Biochemist: A binder that sits on an exposed sheet has to cover greasy side chains while satisfying the polar groups among them. That is the problem on small ribosomal subunit protein bS6, from Alphaproteobacteria.

The target is: MAFYDSIFILRQDISEADVHKIAGKFIDIATNLGATLIKKEYWRVRQLAYIVKKNKKGHYVYLGLSASSDVIKELERNYKIDENVIMFSNIKVDKIDDAPTPMMQAPSDIGSFGEAAEV

The starting minibinder is: GKIVKEEAQILFDLDGNIIFEPPPGPKPIIEHFLWRQLEKIKEPDEKQVKEIAKKLKEILLTFNPEAKIEVSFEILSKKKVEFDIKIEREEN

Predicted complex (target, then binder):
């Protein structure tokens, strides 16, 4: 069991309601295989640096998961076969806090709210 | 096919500022990844920055799996690292 930042991008032309429905599907796949959902965030529609599968923008969804590597592999397989998923990234991390990530803040982005490296 | 060459630069300020010129991929994913590095690093050393560069390349490859991606870096000061990204891909 380890912690993962699981981030996926959905095609631009779906509704926010469909984003949450599709996110729920992936959460169920992971939790049915023994994962624990620690945090779910919708990072909204954002521009892509490149056109990806005919999309100029996409819906970003963050899942903070506690899972085995086998569960993450199955989740990746399901991301790959879903036609709504245009990109994804799974990154092993040391911890997942309950607090919102900086990506949930207004368009001022990370680093502009005094997210200080004060120490 | 035609070879497309793209260049990007990330100025990673350990005080929390991240500047893209231009972003090399999905900016929110890259920002989140770099934000996590800020939680771990007080001063950049070459070993730590090299590991960040390797992981950054891995992330970028998930978005451009057929591309050739090079990530180099320069430690500019005790608080600043510059990443230079070169992306080569074929256009059909």
């Amino acid at each position: 069991m380890a912690f993962y930042d699981s981030i996926f991008i959905l095609r631009q032309d779906i509704s926010e309601a469909d984003v949450h429905k599709i996110a729920g599907k992936f959460i169920d796949i992971a939790t049915n295989l023994g994962a624990t959902l620690i945090k779910k965030e919708y990072w909204r529609v954002r521009q892509l640096a490149y056109i990806v599968k005919k999309n100029k923008k996409g819906h970003y969804v963050y899942l903070g998961l506690s899972a085995s590597s086998d569960v993450i592999k199955e989740l990746e397989r399901n991301y790959k076969i879903d036609e709504n998923v245009i990109m994804f990234s799974n990154i092993k991390v040391d911890k997942i806090d309950d607090a919102p990530t900086p990506m949930m803040q207004a368009p001022s982005d990370i680093g502009s709210f005094g997210e200080a490296a004060e120490v | 096919g035609k070879i497309v060459k793209e260049e990007a630069q990330i100025l990673f300020d350990l005080d929390g500022n991240i500047i893209f010129e231009p972003p090399p991929g999905p900016k929110p994913i890259i920002e989140h990844f770099l934000w996590r590095q800020l939680e771990k690093i007080k001063e950049p050393d070459e070993k730590q920055v090299k590991e960040i560069a390797k992981k950054l390349k891995e992330i970028l490859l998930t978005f451009n799996p057929e591309a050739k991606i090079e990530v180099s870096f320069e430690i500019l000061s005790k608080k600043k690292v510059e990443f230079d990204i070169k992306i080569e891909r074929e256009e059909n």

Structural biologist: The structures and the effects on binding are all computed rather than measured, so they may be mistaken.

Biochemist: What does D to N at position 15 of the binder do?

Structural biologist: D15 is in a loop, with unknown contacts because the starting design has no reliable pose. Removing its charge is expected to make little difference. The pose stays uncertain, and the start remains our baseline.

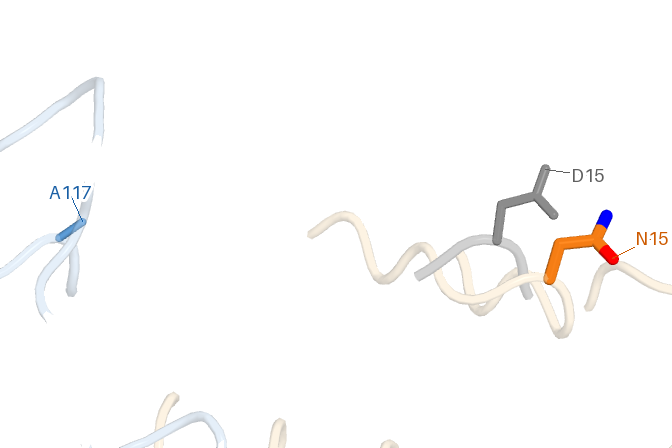
D to N at position 15 with target A117, showing the old side chain in gray, the new in orange and the target in blue. Each close-up shows one of several predicted models, with close polar atoms joined by dashes; a bond that most other predictions lack is treated as absent in the text.

Biochemist: And E to P at position 31 with F to Y at position 63?

Structural biologist: These lie in the first and second helices, with no partners I can assign. The pair is expected to hurt. There is still no dependable pose; proline may disturb its helix, but the two effects cannot be separated.

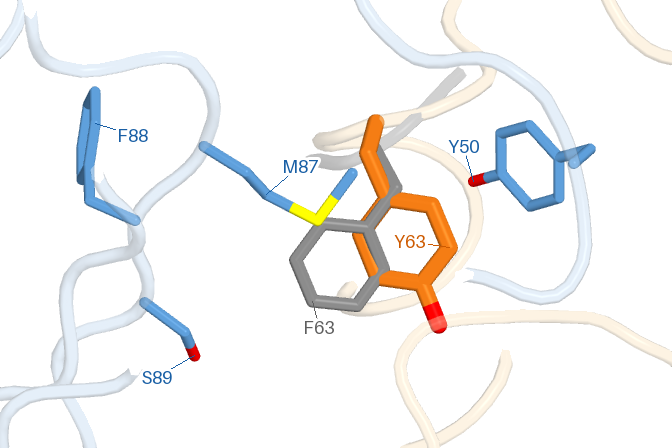
F to Y at position 63, with target Y50, M87, F88 and S89.

Biochemist: What about N to E at position 64 and I to R at position 87?

Structural biologist: N64 is in a loop and I87 in the fourth strand, their contacts likewise unknown. No real change is expected. E64 hydrogen-bonds to target Y50 and R87 grazes it, apparently without net benefit.

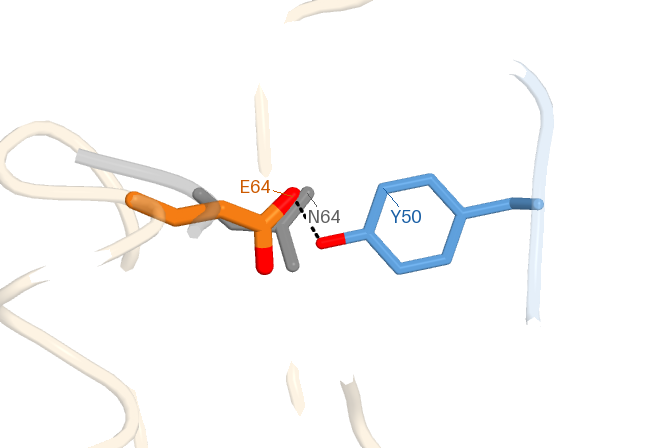
N to E at position 64, with target Y50.

Biochemist: R to D at position 36, plus I to V at position 59?

Structural biologist: One lies in each helix, again without assignable partners. This mutant is expected to hurt. It reverses a charge and trims a hydrophobic side chain, but without a trustworthy pose I cannot say which matters.

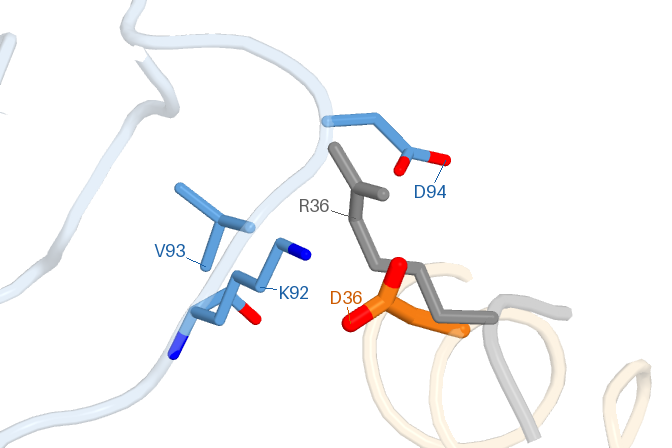
R to D at position 36, with the old binder overlaid on the new pose beside target K92, V93 and D94.

Biochemist: How about T to N at position 62 and I to V at position 87?

Structural biologist: T62 in the second helix and I87 in the fourth strand have no established contacts. Together the mutations are expected to help greatly, and this becomes the baseline. N62 rests against target M87, while V87 makes no lasting contact. That points toward N62, although valine could act through the binder's fold.

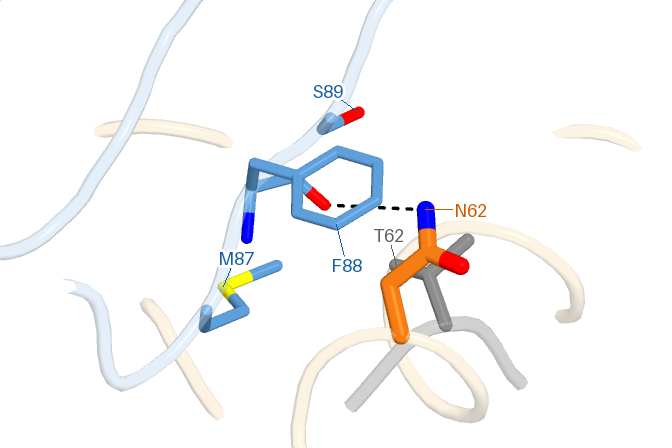
T to N at position 62, with target M87, F88 and S89.

Biochemist: From there, N to L at position 62 and N to M at position 64?

Structural biologist: N62 touches target M87, and N64 lies against target Y50 and hydrogen-bonds to it. Replacing both is expected to hurt badly. L62 meets target S89 instead, M64 touches Y50 without the bond, and binder I29 loses target M87. This patch seems to need more than hydrophobic surface.

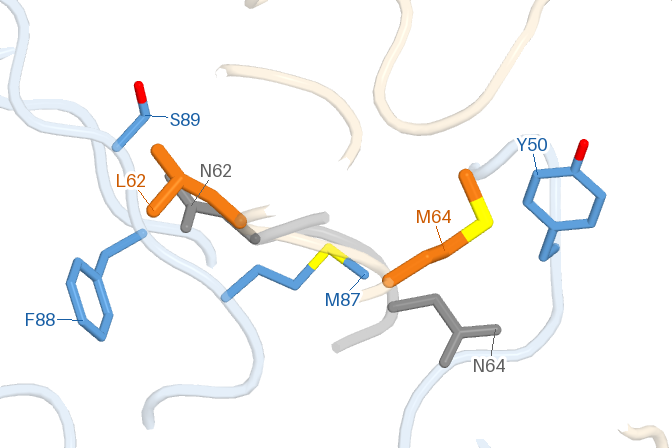
N to L at position 62 and N to M at position 64, with target Y50, M87, F88 and S89.

Biochemist: In the first helix, what of H to L at position 32 and W to R at position 35?

Structural biologist: H32 contacts target D5, W43, Y62, T101 and M103, and W35 covers target T101 and P102. The pair is expected to help, so both join the baseline. L32 keeps W43, Y62 and T101, and R35 keeps P102. Binder R36 trades a hydrogen bond with the target's K95 backbone for one with Y62, and binder N62 gains one with target S89. Leucine may suit the aromatic patch, though either mutation could be responsible.

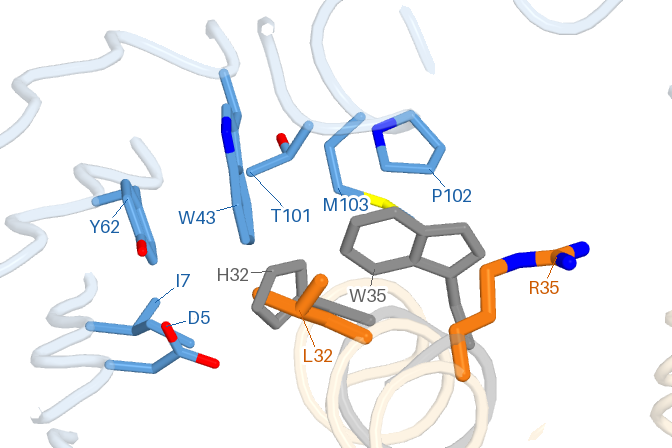
H to L at position 32 and W to R at position 35, with target residues including W43, Y62, T101 and P102.

Biochemist: What happens with N to Q at position 62 alone?

Structural biologist: N62 now touches target M87 and hydrogen-bonds to S89 and the F88 backbone. The longer amide is expected to hurt severely. Q62 still bonds to S89 but loses the other two interactions. The extra methylene probably carries the amide out of register with the target's backbone.

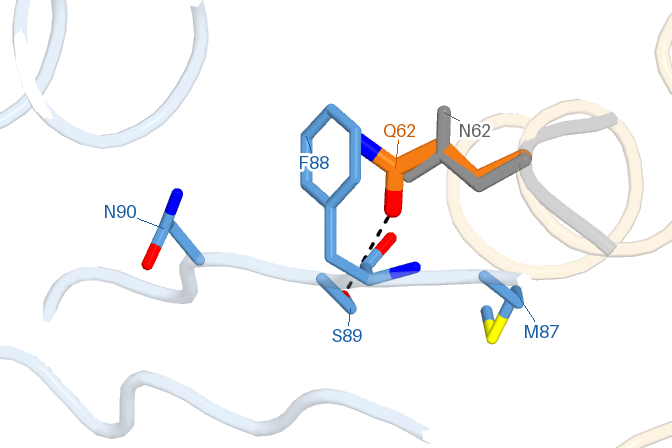
N to Q at position 62, with target M87, F88, S89 and N90.

Biochemist: And N to F at position 62?

Structural biologist: Starting from those same contacts, this is also expected to hurt greatly. The binder can no longer be placed reliably. Presumably a bulky ring with no hydrogen-bonding group cannot stand in for the amide.

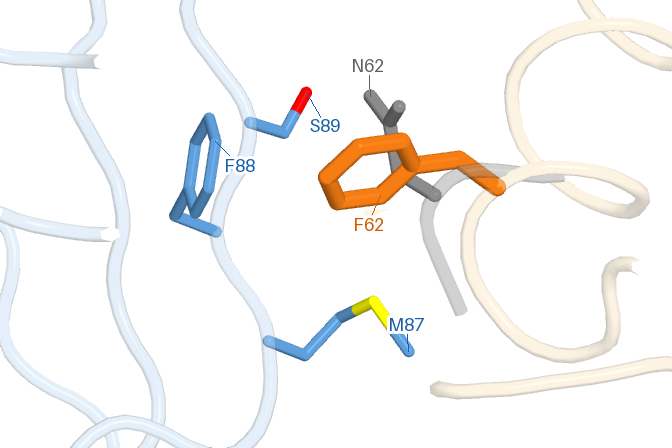
N to F at position 62, with target M87, F88 and S89.

Biochemist: K to M at position 55 with N to W at position 62?

Structural biologist: K55, also in the second helix, leans on target I91, while N62 holds target M87, F88 and S89. The mutant is expected to hurt a great deal. M55 only brushes I91, and W62 lies against F88 and S89 without hydrogen bonds. Binder N64 also loses its bond to target Y50, suggesting that the disturbance spreads.

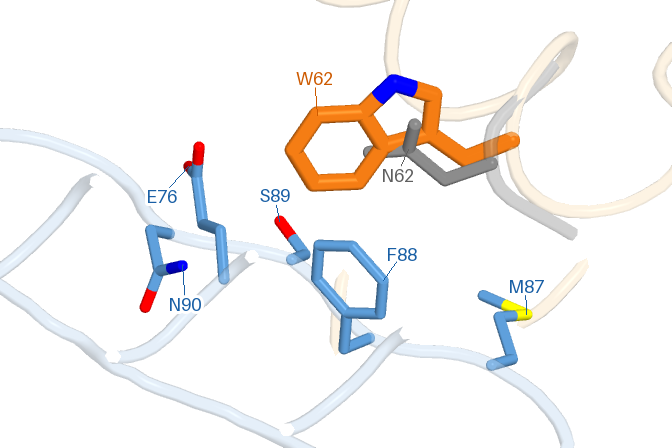
N to W at position 62, with target E76, M87, F88, S89 and N90.

Biochemist: What about K to T at position 55?

Structural biologist: The lysine's partner is again target I91. Threonine is expected to help, and it enters the baseline. Yet T55 has no persistent contact with the target, so the contacts do not explain the gain.

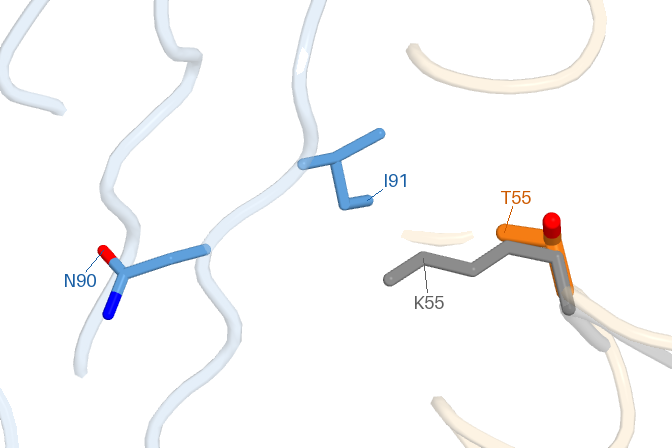
K to T at position 55, with target N90 and I91.

Biochemist: N to I at position 62, together with R to L at position 89?

Structural biologist: N62 bonds to target F88 and S89, and R89, in the fourth strand, lies against target Y50. These mutations are expected to hurt badly. I62 hardly reaches its partners and L89 leaves Y50. The binder shifts, its P26 losing target Y60 and M87. Either lost anchor could account for that.

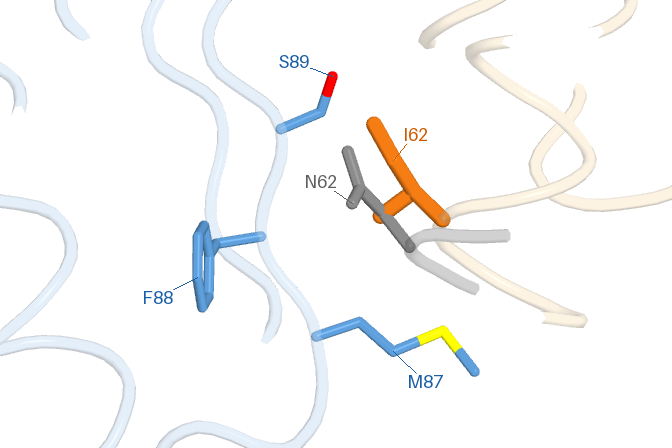
N to I at position 62, with target M87, F88 and S89.

Biochemist: How do L to K at position 38 and P to F at position 44 fare?

Structural biologist: Neither L38 in the first helix nor P44 in a loop consistently touches the target. The expected effect is neutral, so the baseline stands. The replacements also stay off the interface, which probably explains the tolerance.

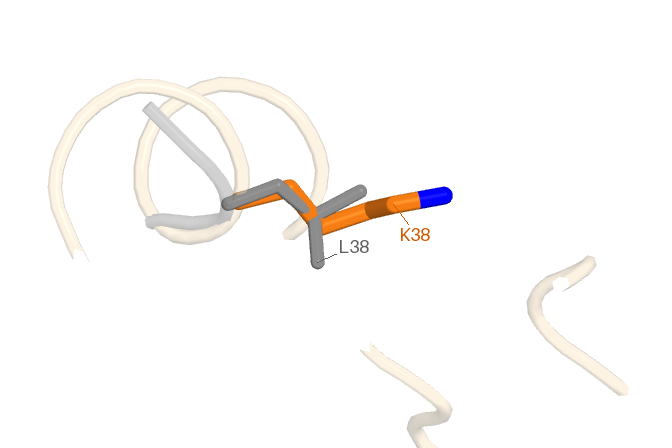
L to K at position 38, with no target residue near enough to draw.

Biochemist: G to F at position 25 and I to G at position 29?

Structural biologist: G25, in a loop, skims target A49, and I29, in the first helix, nestles among target I7, Y60 and M87. The exchange is expected to hurt heavily. In a shifted pose, F25 reaches target L48, A49, Y50 and M87, but G29 only grazes I7 and W43. Binder F33 and F63 lose target I91 and L48, respectively. The new ring's contacts apparently cannot make up for the packing lost.

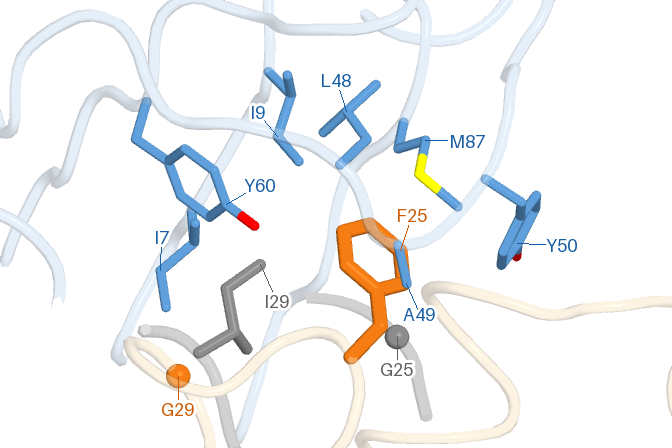
G to F at position 25 and I to G at position 29, with target residues including I7, L48, A49, Y50, Y60 and M87.

Biochemist: And K to R at position 27 with L to M at position 32?

Structural biologist: In the first helix, K27 just reaches target Y60, while L32 sits against target W43, Y62 and T101. This pair is expected to hurt. R27 meets target E115, M32 loses Y62, and binder P28 loses target M103. Branched leucine may fit better, but neither mutation is seen alone.

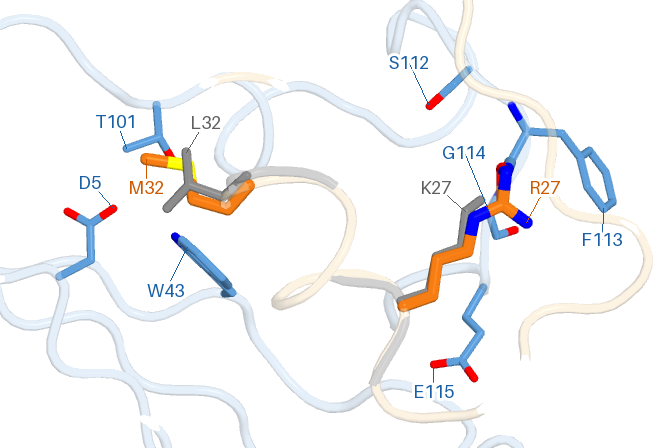
L to M at position 32 and K to R at position 27, with target residues including W43, T101 and E115.

Biochemist: What does R to K at position 89 do?

Structural biologist: R89 rests on target Y50. Although the charge is preserved, lysine is expected to hurt greatly. K89 still touches Y50, but binder P26 and P28 lose target Y60 and M103, and binder N62 loses its bond to target S89. Arginine's flat guanidinium group may steady the binder against the ring in a way an amine cannot.

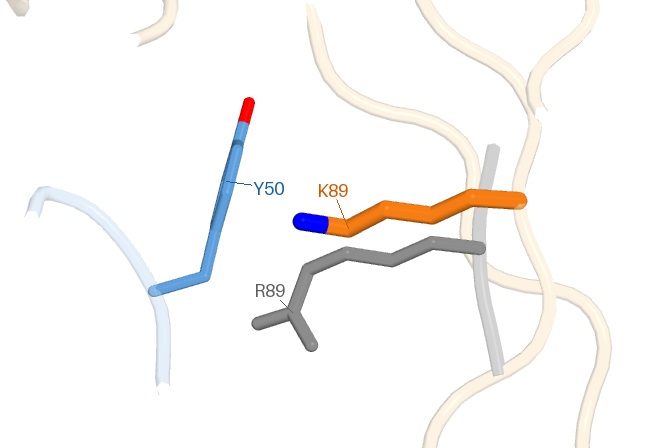
R to K at position 89, with target Y50.

Biochemist: Suppose R to K at position 89 comes with F to Y at position 73?

Structural biologist: R89 has that same contact with target Y50, and F73, in the third strand, has no regular target partner. This too is expected to hurt greatly. Binder Y73 stays off the interface, K89 scarcely touches Y50, and the same contacts disappear elsewhere. Lysine alone seems enough to explain it.

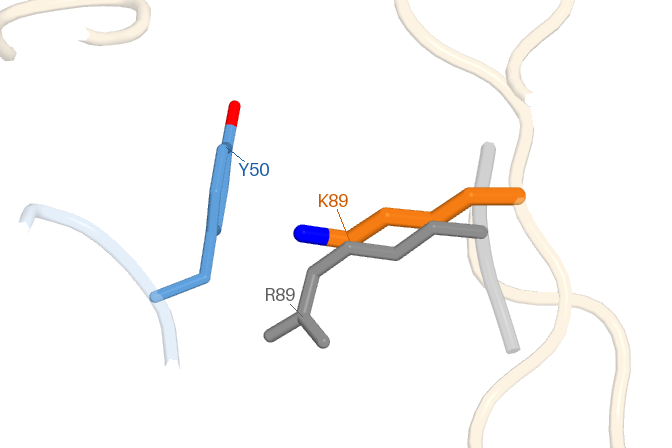
R to K at position 89 in the double mutant, with target Y50.

Biochemist: E to Y at position 31 and N to K at position 62?

Structural biologist: E31 touches target M103, and N62 has its contacts with target M87, F88 and S89. Little change is expected, so the baseline stays. Y31 spreads over target P102, M103 and F113. K62 gives up the hydrogen bonds but keeps M87 and forms a salt bridge with target E76. That bridge, the tyrosine's packing or both may compensate.

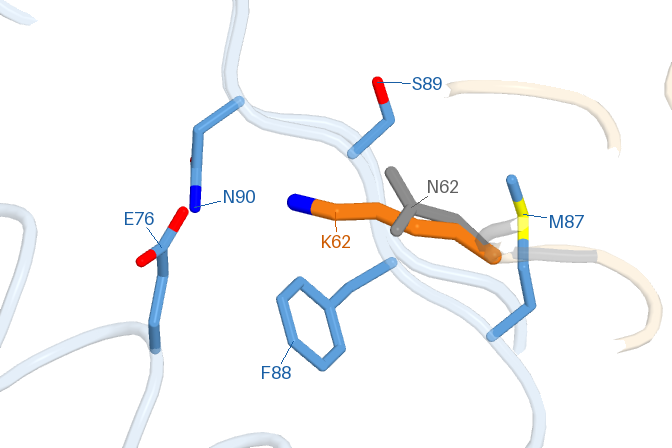
N to K at position 62, with target E76, M87, F88, S89 and N90.

Biochemist: Which design comes out best overall?

Structural biologist: The one carrying H to L at position 32, W to R at position 35, K to T at position 55, T to N at position 62 and I to V at position 87. Together these are expected to help greatly over the start, and the interface is confidently predicted.

Its sequence is: GKIVKEEAQILFDLDGNIIFEPPPGPKPIIELFLRRQLEKIKEPDEKQVKEIAKTLKEILLNFNPEAKIEVSFEILSKKKVEFDIKVEREEN

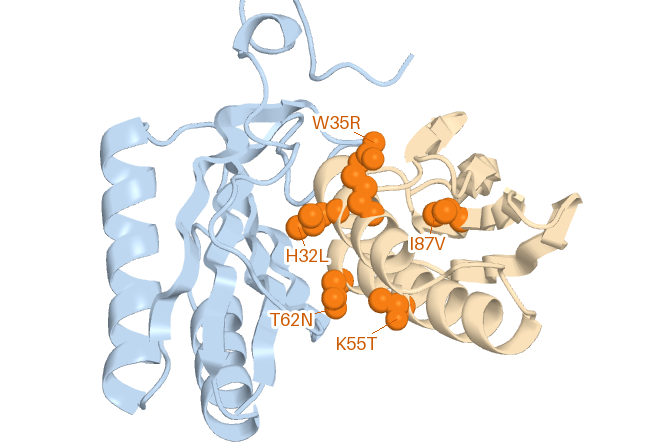
The final complex, with the target pale blue, the binder pale orange and side chains that differ from the start as orange spheres.

Biochemist: So what does this target want from a binder?

Structural biologist: The predictions favor hydrophobic cover across the sheet. Binder P26, P28, I29 and L32 cover the patch around target I7, W43, Y60, Y62 and M87. Binder F33 and I59 meet target I91, and binder F63 sits among target L48, Y50, V52 and M87.

Around that, they favor well-placed polar groups. Binder R36 and K40 form salt bridges with target D5 and D94, while binder N64 and R89 engage target Y50. Position 62 favors asparagine, which reaches both target S89 and the F88 backbone; lysine matches it in a mutant that also has tyrosine at position 31.

They argue against glutamine or phenylalanine at position 62 and lysine at position 89. Less certainly, since the evidence comes from paired mutations, they also disfavor other hydrophobic residues at position 62, glycine at 29, proline at 31 and aspartate at 36. Even a swap that keeps the amide or the charge can be costly in these models, so reach and shape deserve as much attention as chemical class.